Interviewer: The target is a heme-binding protein from Rhodococcus, possibly just one domain of it, and the binder is an antibody Fv.

The target sequence is: MTLTATRAQLALDLARRHAATFDAAVAVSVVDDAGNLMCCSRTDGAASELLESATRTALGAARRMSGTPDGRGVEPAPGVTVDCGVVPAWTPHPADKPGAVGVLAVATSVSGAGPRIVETVIDEIRRFDERHRHNIS

The starting heavy and light chains are: VH: EVQLVQSGAEVKKPGESLKISCKGSGYTFTPYTIGWVRQMPGKGLEWMGLILAYDDKTEYSPSFQGQVTISADKSITTAYLQWSSLKASDTAMYYCAREDTFRLGRDWSWGQGTLVTVSS VL: DIVMTQTPLSSPVTLGQPASISCRSSQSLVFASGINGLSWLQQRPGQPPRLLIYEASNLASGVPDRFSGSGAGTDFTLKISRVEAEDVGVYYCMQNLQDPVTFGGGTKVEIK

Here is the predicted structure of the unmutated complex.
């Protein structure tokens, strides 16, 4: 199962919505498990270097998922955090542990916002999948 | 603010077709789900089915599968509920309800209802 | 389909006194995240349903705090601490754990 453009965009849209909830300017990047950039954006007020940081961190995390050596650590700019979460595969059986099909990365200078945004987005995707087992693609 | 405005009351005869509408207004970045709910006179609420706005997929409760058609026109943010041949037992109040697809349970909005009366 | 069972069917109460409504589901309403997919709706006479409680215990926007929800898994309770005249109507529990959405049979709250 591979990350679709629709599912990547969903993760991005949810991250942006939750950034507004936390009053945080963010950059968001979504990559697939092969390290291909699927989508990215930044909110108004987010510095442009946040997007580069989010994208590099997402790519690095995806390389670790595939077992590819990552010769570069991700070192964000001072005052910036980048937080990642795995985008789950859809599974038709609720007891099955979903695999990872991609990485969501959120970069922000707002302390504490990134981990909460990532966790919330992944939880929402999981609940959507549980509710709509027959419609998810 | 999300508002759902339904089409007006209908008086019909058995065998006639009918299409009622539910027009949404308001701003949203995220996909939404429009559900249809029947309430027969003096009875409780019955879920009929839904349409997912982001991919136009429909799901029906088993007792309504094949009995109605749910559709949408996303360009005018309108969902529809449609019968090809009404029965007297279709006399009821019909509500549309919009759920935020990803904040399940949190942001329900309900239309004002459309009364459908089917009698000879 | 998840069957939702409400009791009582009718709850006549004296103004200012509490009311309690029970809802039981045929299976657990807990998402993998731990959240309960259970909501409570109010339908006043002649009006559409209105959301009161989501995720078993959270008040919806604009709902007075005399309403409270509790419970988890398969057993849930809606309480009104002091019933007011505007609380007359029918109350429904609703599960949004999985499609199709299902409702309890309703509980009519009325002033005696």
């Amino acid at each position: 199962m591979t990350l679709t453009a629709t599912r990547a965009q969903l993760a991005l849209d949810l991250a942006r919505r939750h950034a507004a909830t936390f009053d945080a300017a963010v950059a968001v990047s979504v990559v697939d498990d092969a390290g291909n950039l699927m989508c990215c954006s930044r909110t108004d007020g987010a510095a442009s270097e946040l997007l580069e940081s989010a994208t590099r961190t997402a790519l690095g995390a995806a390389r670790r998922m595939s077992g590819t050596p990552d010769g570069r650590g991700v070192e964000p700019a001072p005052g910036v955090t980048v937080d990642c979460g795995v985008v789950p595969a859809w599974t038709p059986h609720p007891a099955d542990k979903p695999g990872a099909v991609g990485v969501l990365a959120v970069a922000t200078s707002v302390s504490g916002a990134g981990p909460r945004i990532v966790e919330t987005v992944i939880d929402e995707i999981r609940r959507f999948d549980e509710r709509h087992r027959h419609n998810i693609s | 603010e999300v508002q759902l405005v339904q089409s007006g009351a209908e008086v019909k005869k058995p065998g006639e077709s009918l299409k009622i509408s539910c027009k949404g207004s308001g701003y949203t970045f995220t996909p939404y789900t429009i559900g249809w709910v029947r309430q027969m006179p003096g009875k409780g609420l019955e879920w009929m089915g839904l349409i997912l706005a982001y991919d136009d997929k429909t799901e029906y409760s088993p007792s309504f599968q094949g009995q109605v058609t749910i559709s949408a026109d996303k360009s005018i943010t309108t969902a529809y509920l449609q019968w090809s041949s009404l029965k007297a037992s279709d006399t009821a109040m019909y509500y549309c309800a919009r759920e935020d697809t990803f904040r399940l349970g949190r942001d329900w909005s309900w239309g004002q209802g459309t009364l459908v009366t089917v009698s000879s | 389909d998840i069957v939702m069972t409400q009791t009582p069917l009718s709850s006549p109460v004296t103004l200012g006194q509490p009311a309690s409504i029970s809802c039981r589901s045929s299976q657990s309403l807990v998402f993998a995240s731990g959240i309960n997919g259970l909501s409570w709706l109010q339908q006043r006479p002649g009006q559409p349903p209105r959301l009161l409680i989501y995720e078993a215990s959270n008040l919806a926007s604009g709902v007075p705090d005399r309403f409270s929800g509790s419970g988890a898994g398969t057993d849930f309770t809606l309480k009104i601490s002091r019933v007011e005249a505007e609380d007359v109507g029918v109350y429904y529990c609703m599960q949004n754990l999985q499609d199709p959405v299902t409702f309890g049979g309703g509980t009519k709250v009325e002033i005696k």

Where does the antibody sit?

Designer: On a helical surface that combines hydrophobic residues, Leu10, Leu14 and Phe128, with charged ones, including Arg17, Glu124, Arg127, Glu130 and Arg131. All structures and binding effects here are computed and would need testing at the bench. Numbering runs sequentially along each chain. Antibody residues are marked heavy-chain or light-chain, and the rest belong to the target.

Interviewer: Take heavy-chain Leu50Phe, in CDR-H2. The leucine only grazes Arg131 and His132. What does a ring do there?

Designer: Predicted binding is about unchanged, so the starting design remains the incumbent, the best so far. The phenylalanine rests against His132, but that contact apparently adds little.

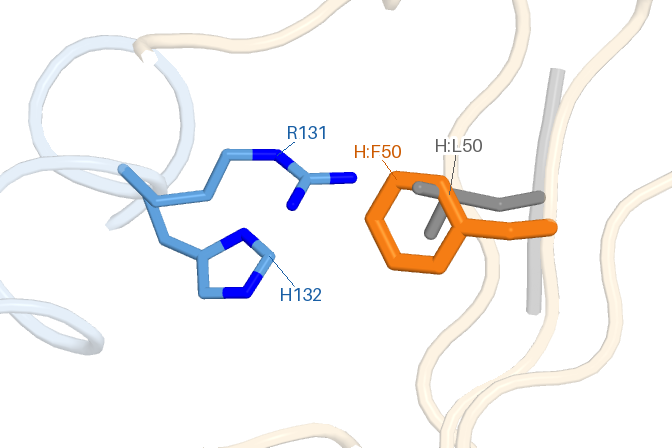
Heavy-chain Leu50Phe beside Arg131 and His132, with the old side chain gray, the new one orange and target residues blue. These views use one predicted model apiece and draw its polar contacts as dashes; the text follows the consensus of the predictions, so the two can differ.

Interviewer: What about light-chain Ile35Tyr with light-chain Asn96Lys? The isoleucine lies against Arg127, and the asparagine just reaches Arg131.

Designer: This variant underperforms badly in silico and is dropped. It has no reliable pose from which to read contacts. Extra bulk or a positive charge near the target's arginines could be responsible, but the mutations cannot be separated.

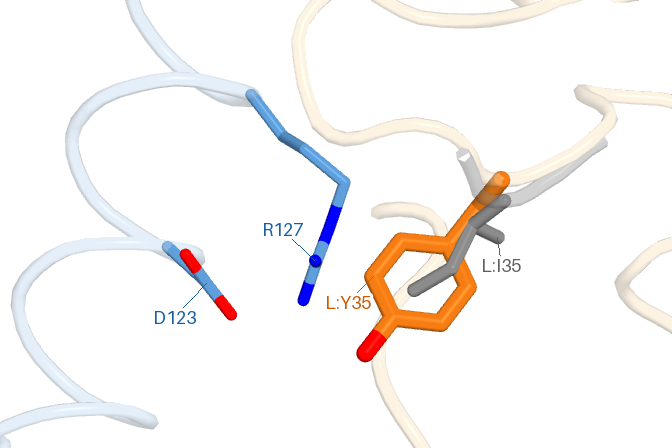
Light-chain Ile35Tyr near Arg127 and Asp123, with the variant laid onto the earlier design's pose.

Interviewer: Heavy-chain Lys57 hydrogen-bonds to the backbone of Asn135, while light-chain Leu97 brushes Glu130 and Arg131. How do Lys57Tyr and Leu97Glu fare together?

Designer: They are predicted to impair binding severely, and the incumbent stays. The antibody's placement is uncertain. Losing the lysine's bond, or setting a negative charge near Glu130, might explain the result.

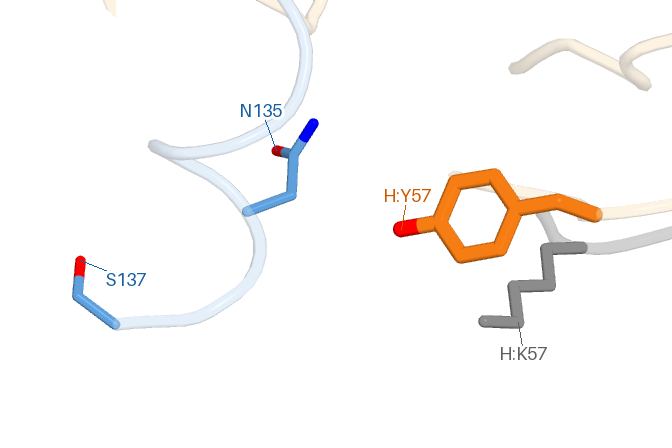
Heavy-chain Lys57Tyr with target Asn135 and Ser137.

Interviewer: Consider heavy-chain Thr101Trp with light-chain Asp99Asn. The threonine sits against Phe128. The aspartate nestles against Arg131, forms a salt bridge and a backbone hydrogen bond with it, and also bonds to His132.

Designer: The pair underperforms in silico and is set aside. No trustworthy pose emerges. Tryptophan may be too large for the threonine's space, or the lost charge may matter; this variant alone cannot say which.

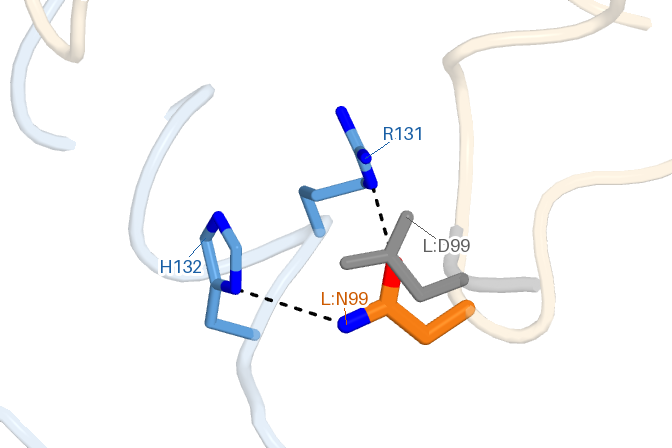
Light-chain Asp99Asn with target Arg131 and His132.

Interviewer: And light-chain Asn96Gln with light-chain Val101Asp? Both original residues make only glancing contact with Arg131.

Designer: That combination is predicted to impair binding, so neither is kept. An acid near an arginine could form a salt bridge, but only with suitable geometry, and burying a charge is costly. Without a dependable pose, the cause stays open.

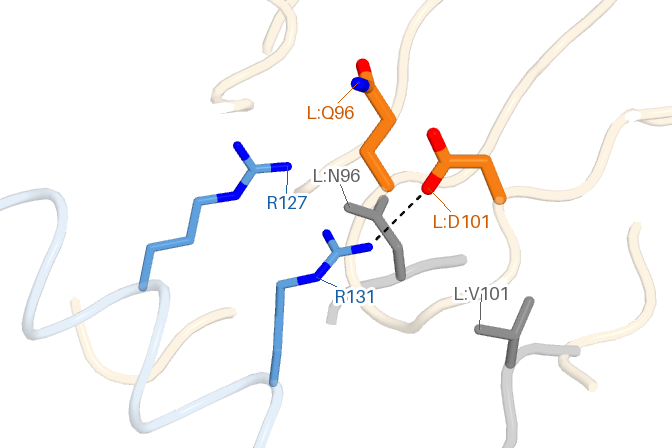
Light-chain Asn96Gln and Val101Asp near target Arg127 and Arg131.

Interviewer: Next are light-chain Ala32Ser and Leu97Arg. The alanine bonds to Glu130 through its own backbone, and the leucine skims Glu130 and Arg131.

Designer: This variant outperforms the start in silico and becomes the incumbent. The serine keeps the backbone bond and adds a side-chain hydrogen bond to Glu130, while the arginine bonds to that glutamate's backbone. Heavy-chain Glu59 loses its hold on Asn135. The added bonding around Glu130 probably outweighs that loss, though the credit belongs to the pair.

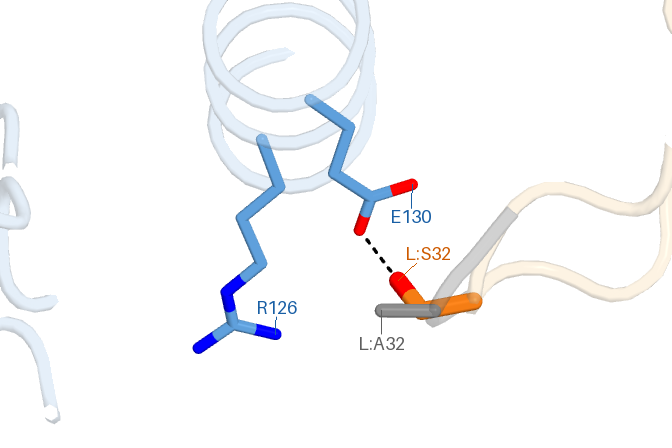
Light-chain Ala32Ser with target Glu130 and Arg126.

Interviewer: On that background, what about heavy-chain Asp100Gln with light-chain Asp99Gln? The former aspartate forms a salt bridge with Arg17, and the latter bridges to Arg131 and bonds to His132.

Designer: It underperforms in silico and is not carried forward. Both salt bridges disappear. The heavy-chain glutamine finds no stable partner, while the light-chain one keeps the backbone bond to Arg131 and contacts His132 and His134. The pose shifts, taking heavy-chain Phe102 from Leu10 and Phe128 toward Arg17 and His18, and heavy-chain Thr101 off Phe128. One or both aspartates may help keep that hydrophobic packing aligned.

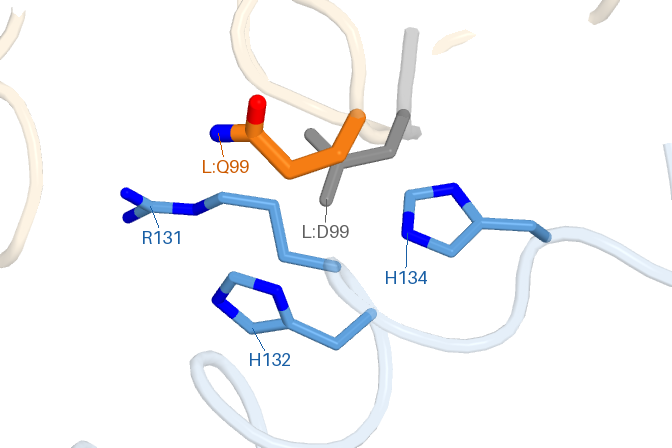
Light-chain Asp99Gln with target Arg131, His132 and His134.

Interviewer: Suppose light-chain Asp99Asn comes alone, changing that same partner of Arg131 and His132.

Designer: It comes out about level in silico, and the aspartate stays. Asparagine preserves the backbone bond, packs against Arg131 and hydrogen-bonds to both it and His132, so the charge seems dispensable. That casts suspicion on heavy-chain Thr101Trp in the earlier pairing, although the background differs.

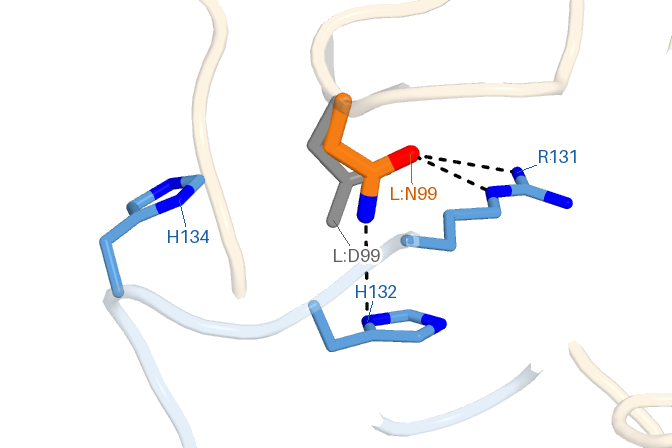
Light-chain Asp99Asn with target Arg131, His132 and His134.

Interviewer: Light-chain Arg97 bonds to the backbone of Glu130. What happens with Arg97Ile?

Designer: The mutation is predicted to impair binding, so arginine is retained. Isoleucine hardly reaches Glu130 and Arg131, much like the original leucine. Its side chain cannot donate a hydrogen bond, which suggests that the arginine's reach and bonding contribute.

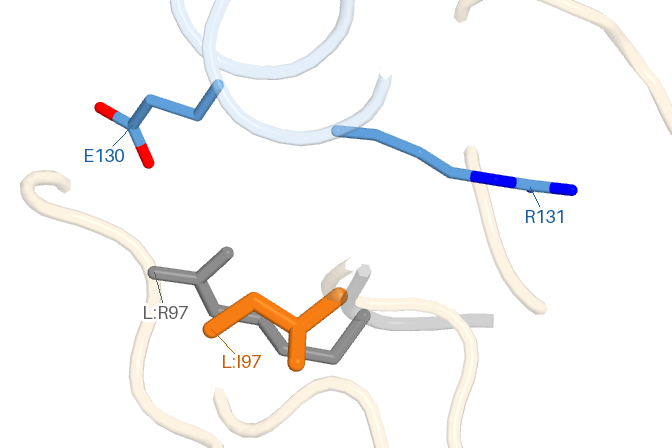
Light-chain Arg97Ile beside target Glu130 and Arg131.

Interviewer: Now heavy-chain Leu52Ile and Leu104Pro. The first leucine lies against Phe128 and His134, the second against Arg127 and Arg131.

Designer: Together they are predicted to improve binding, and both join the incumbent. The isoleucine meets Phe128 and His132, and the proline keeps contact with Arg131. Arg127 changes partners, leaving light-chain Ile35 to lie against heavy-chain Arg103 and form a salt bridge with light-chain Glu55. Proline may stiffen CDR-H3 or make room for that arrangement, but neither mutation is assessed alone.

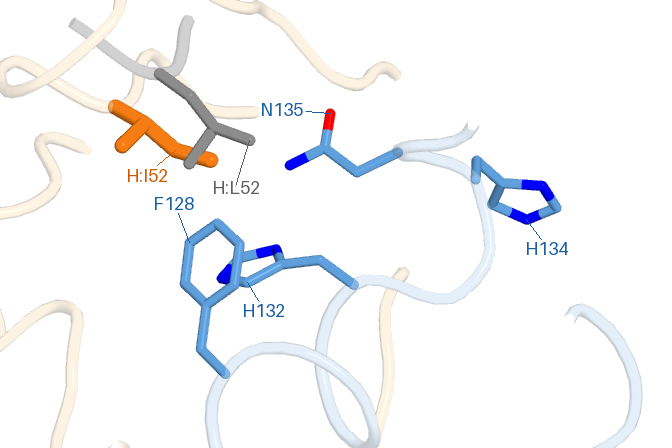
Heavy-chain Leu52Ile among target Phe128, His132, His134 and Asn135.

Interviewer: Heavy-chain Pro31, in CDR-H1, scarcely contacts Arg17. How does Pro31Leu do?

Designer: It outperforms the incumbent in silico and takes its place. Leucine settles against Arg17. An arginine has a hydrocarbon stem beneath its charged tip, and the longer nonpolar side chain probably covers surface that proline cannot reach.

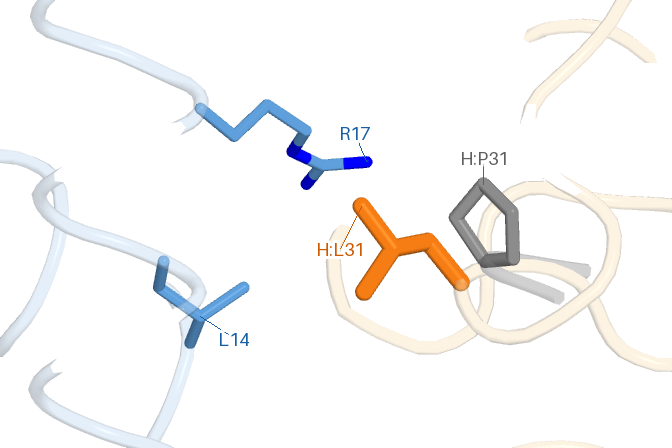
Heavy-chain Pro31Leu with target Arg17 and Leu14.

Interviewer: What of heavy-chain Arg103Tyr with light-chain Ser33Tyr? The arginine lies against Glu124 and Arg127 and forms a salt bridge with Glu124, but sits near the like charge of Arg17. The serine grazes Asp123 and Arg127.

Designer: The variant underperforms in silico, leaving the incumbent in place. Both tyrosines contact Arg127, and the heavy-chain one replaces the Glu124 salt bridge with a hydrogen bond. Heavy-chain Tyr54 gains contact with Thr6 and Gln9, but light-chain Phe31 and Glu55 let go of Arg127, and light-chain Arg97 loses Glu130. Those losses plausibly outweigh any relief from charge repulsion.

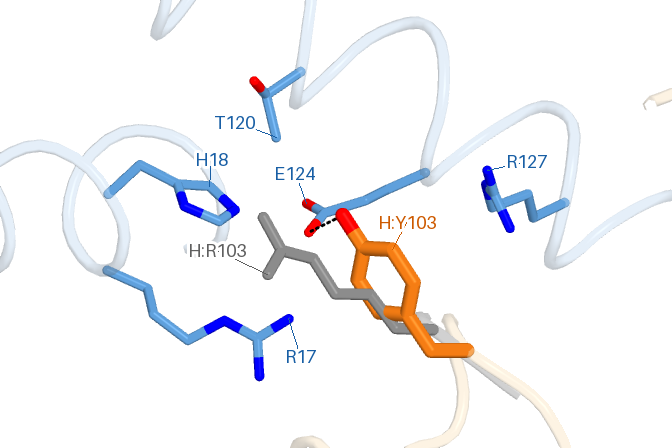
Heavy-chain Arg103Tyr with target residues including Arg17, Glu124 and Arg127.

Interviewer: Light-chain Ser32 bonds to Glu130 through both backbone and side chain. What does Ser32Arg give?

Designer: No appreciable change in predicted binding, so serine remains. The arginine keeps the backbone bond, leans on Glu130 and bonds to the backbones of target Pro94 and Asp96. These gains may simply offset the lost hydroxyl bond and the cost of ordering a flexible side chain.

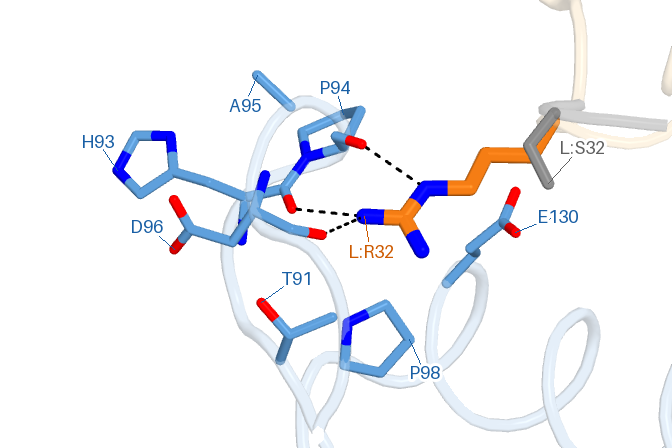
Light-chain Ser32Arg with target residues including Pro94, Asp96 and Glu130.

Interviewer: How about heavy-chain Glu99Asp with heavy-chain Arg103Tyr? The original residues form salt bridges with Arg131 and Glu124, respectively.

Designer: They are predicted to impair binding and are discarded. The shorter aspartate has no lasting target contact. The tyrosine again hydrogen-bonds to Glu124, and the same light-chain contacts with Arg127 and Glu130 vanish. That repetition points toward the tyrosine without isolating it, and losing the Arg131 bridge may also cost something.

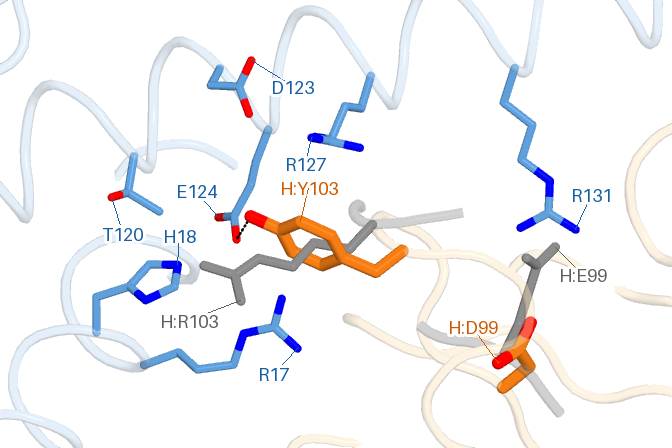
Heavy-chain Arg103Tyr and Glu99Asp with target residues including Glu124, Arg127 and Arg131.

Interviewer: In the incumbent, heavy-chain Tyr54 lies across Leu10 and Asp13, hydrogen-bonding to Asp13 and the Leu10 backbone. What about Tyr54Asn?

Designer: It underperforms by a wide margin in silico, so tyrosine stays. Asparagine manages only a faint contact with Thr6. It seems too small to supply either the ring's packing or its reach to those bonding partners.

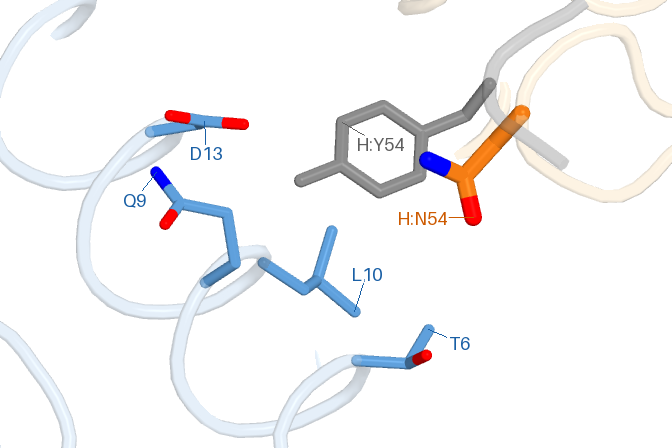
Heavy-chain Tyr54Asn with target Thr6, Gln9, Leu10 and Asp13.

Interviewer: And heavy-chain Tyr54His at that same spot, with heavy-chain Leu31Ile, where the leucine rests on Arg17?

Designer: The pair is predicted to impair binding greatly and is rejected. Isoleucine still meets Arg17. Histidine keeps contact with Leu10 but loses the Asp13 packing and the tyrosine's hydrogen bonds, while heavy-chain Glu59 gains a bond to His132. Removing the tyrosine is the likelier cause, given the asparagine result, though the isoleucine may contribute.

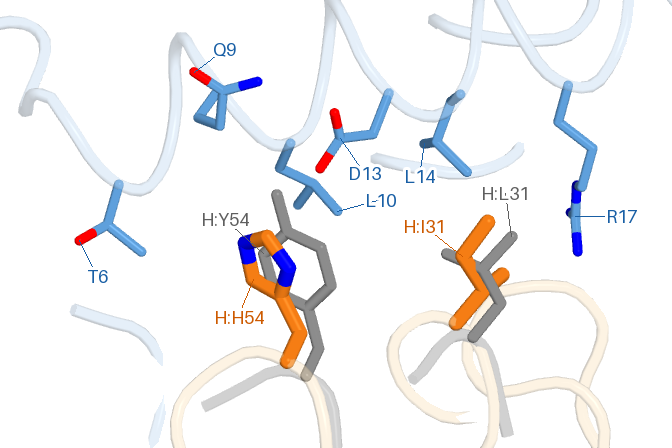
Heavy-chain Tyr54His and Leu31Ile with target residues including Leu10, Asp13 and Arg17.

Interviewer: Which design ranks highest overall?

Designer: The one carrying heavy-chain Pro31Leu, Leu52Ile and Leu104Pro with light-chain Ala32Ser and Leu97Arg. It far outperforms the start in silico, and its interface is modelled with confidence.

Its sequences are: VH: EVQLVQSGAEVKKPGESLKISCKGSGYTFTLYTIGWVRQMPGKGLEWMGLIIAYDDKTEYSPSFQGQVTISADKSITTAYLQWSSLKASDTAMYYCAREDTFRPGRDWSWGQGTLVTVSS VL: DIVMTQTPLSSPVTLGQPASISCRSSQSLVFSSGINGLSWLQQRPGQPPRLLIYEASNLASGVPDRFSGSGAGTDFTLKISRVEAEDVGVYYCMQNRQDPVTFGGGTKVEIK

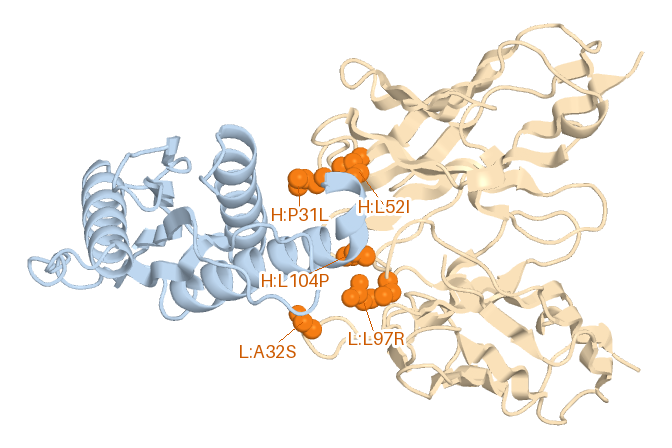
The whole final complex, with the target pale blue, the antibody pale orange and side chains that differ from the start as orange spheres.

Interviewer: What does this target want from a binder?

Designer: The predictions favor hydrophobic packing held in place by polar side chains of suitable length. The clearest single preference is tyrosine at heavy-chain 54, covering Leu10 and bonding to Asp13. Leucine at heavy-chain 31 suits Arg17. Heavy-chain Ile52, Thr101 and Phe102 gather on Phe128, and heavy-chain Pro104, favored together with that isoleucine, rests on Arg131.

The modelled salt bridges pair heavy-chain Asp100 with Arg17, heavy-chain Glu99 with Arg131, heavy-chain Arg103 with Glu124, and light-chain Glu55 with Arg127. Around Glu130, the predictions favor hydrogen-bond donors: arginine at light-chain 97, and serine or arginine at light-chain 32. Light-chain 99 accepts aspartate or asparagine.

They argue against shrinking heavy-chain Tyr54 or making light-chain 97 nonpolar. Less certainly, because the mutations come in pairs, they disfavor shortening or neutralizing the heavy-chain salt-bridge partners, putting large aromatics at heavy-chain 101 or light-chain 35, and adding charges at light-chain 96 or 101.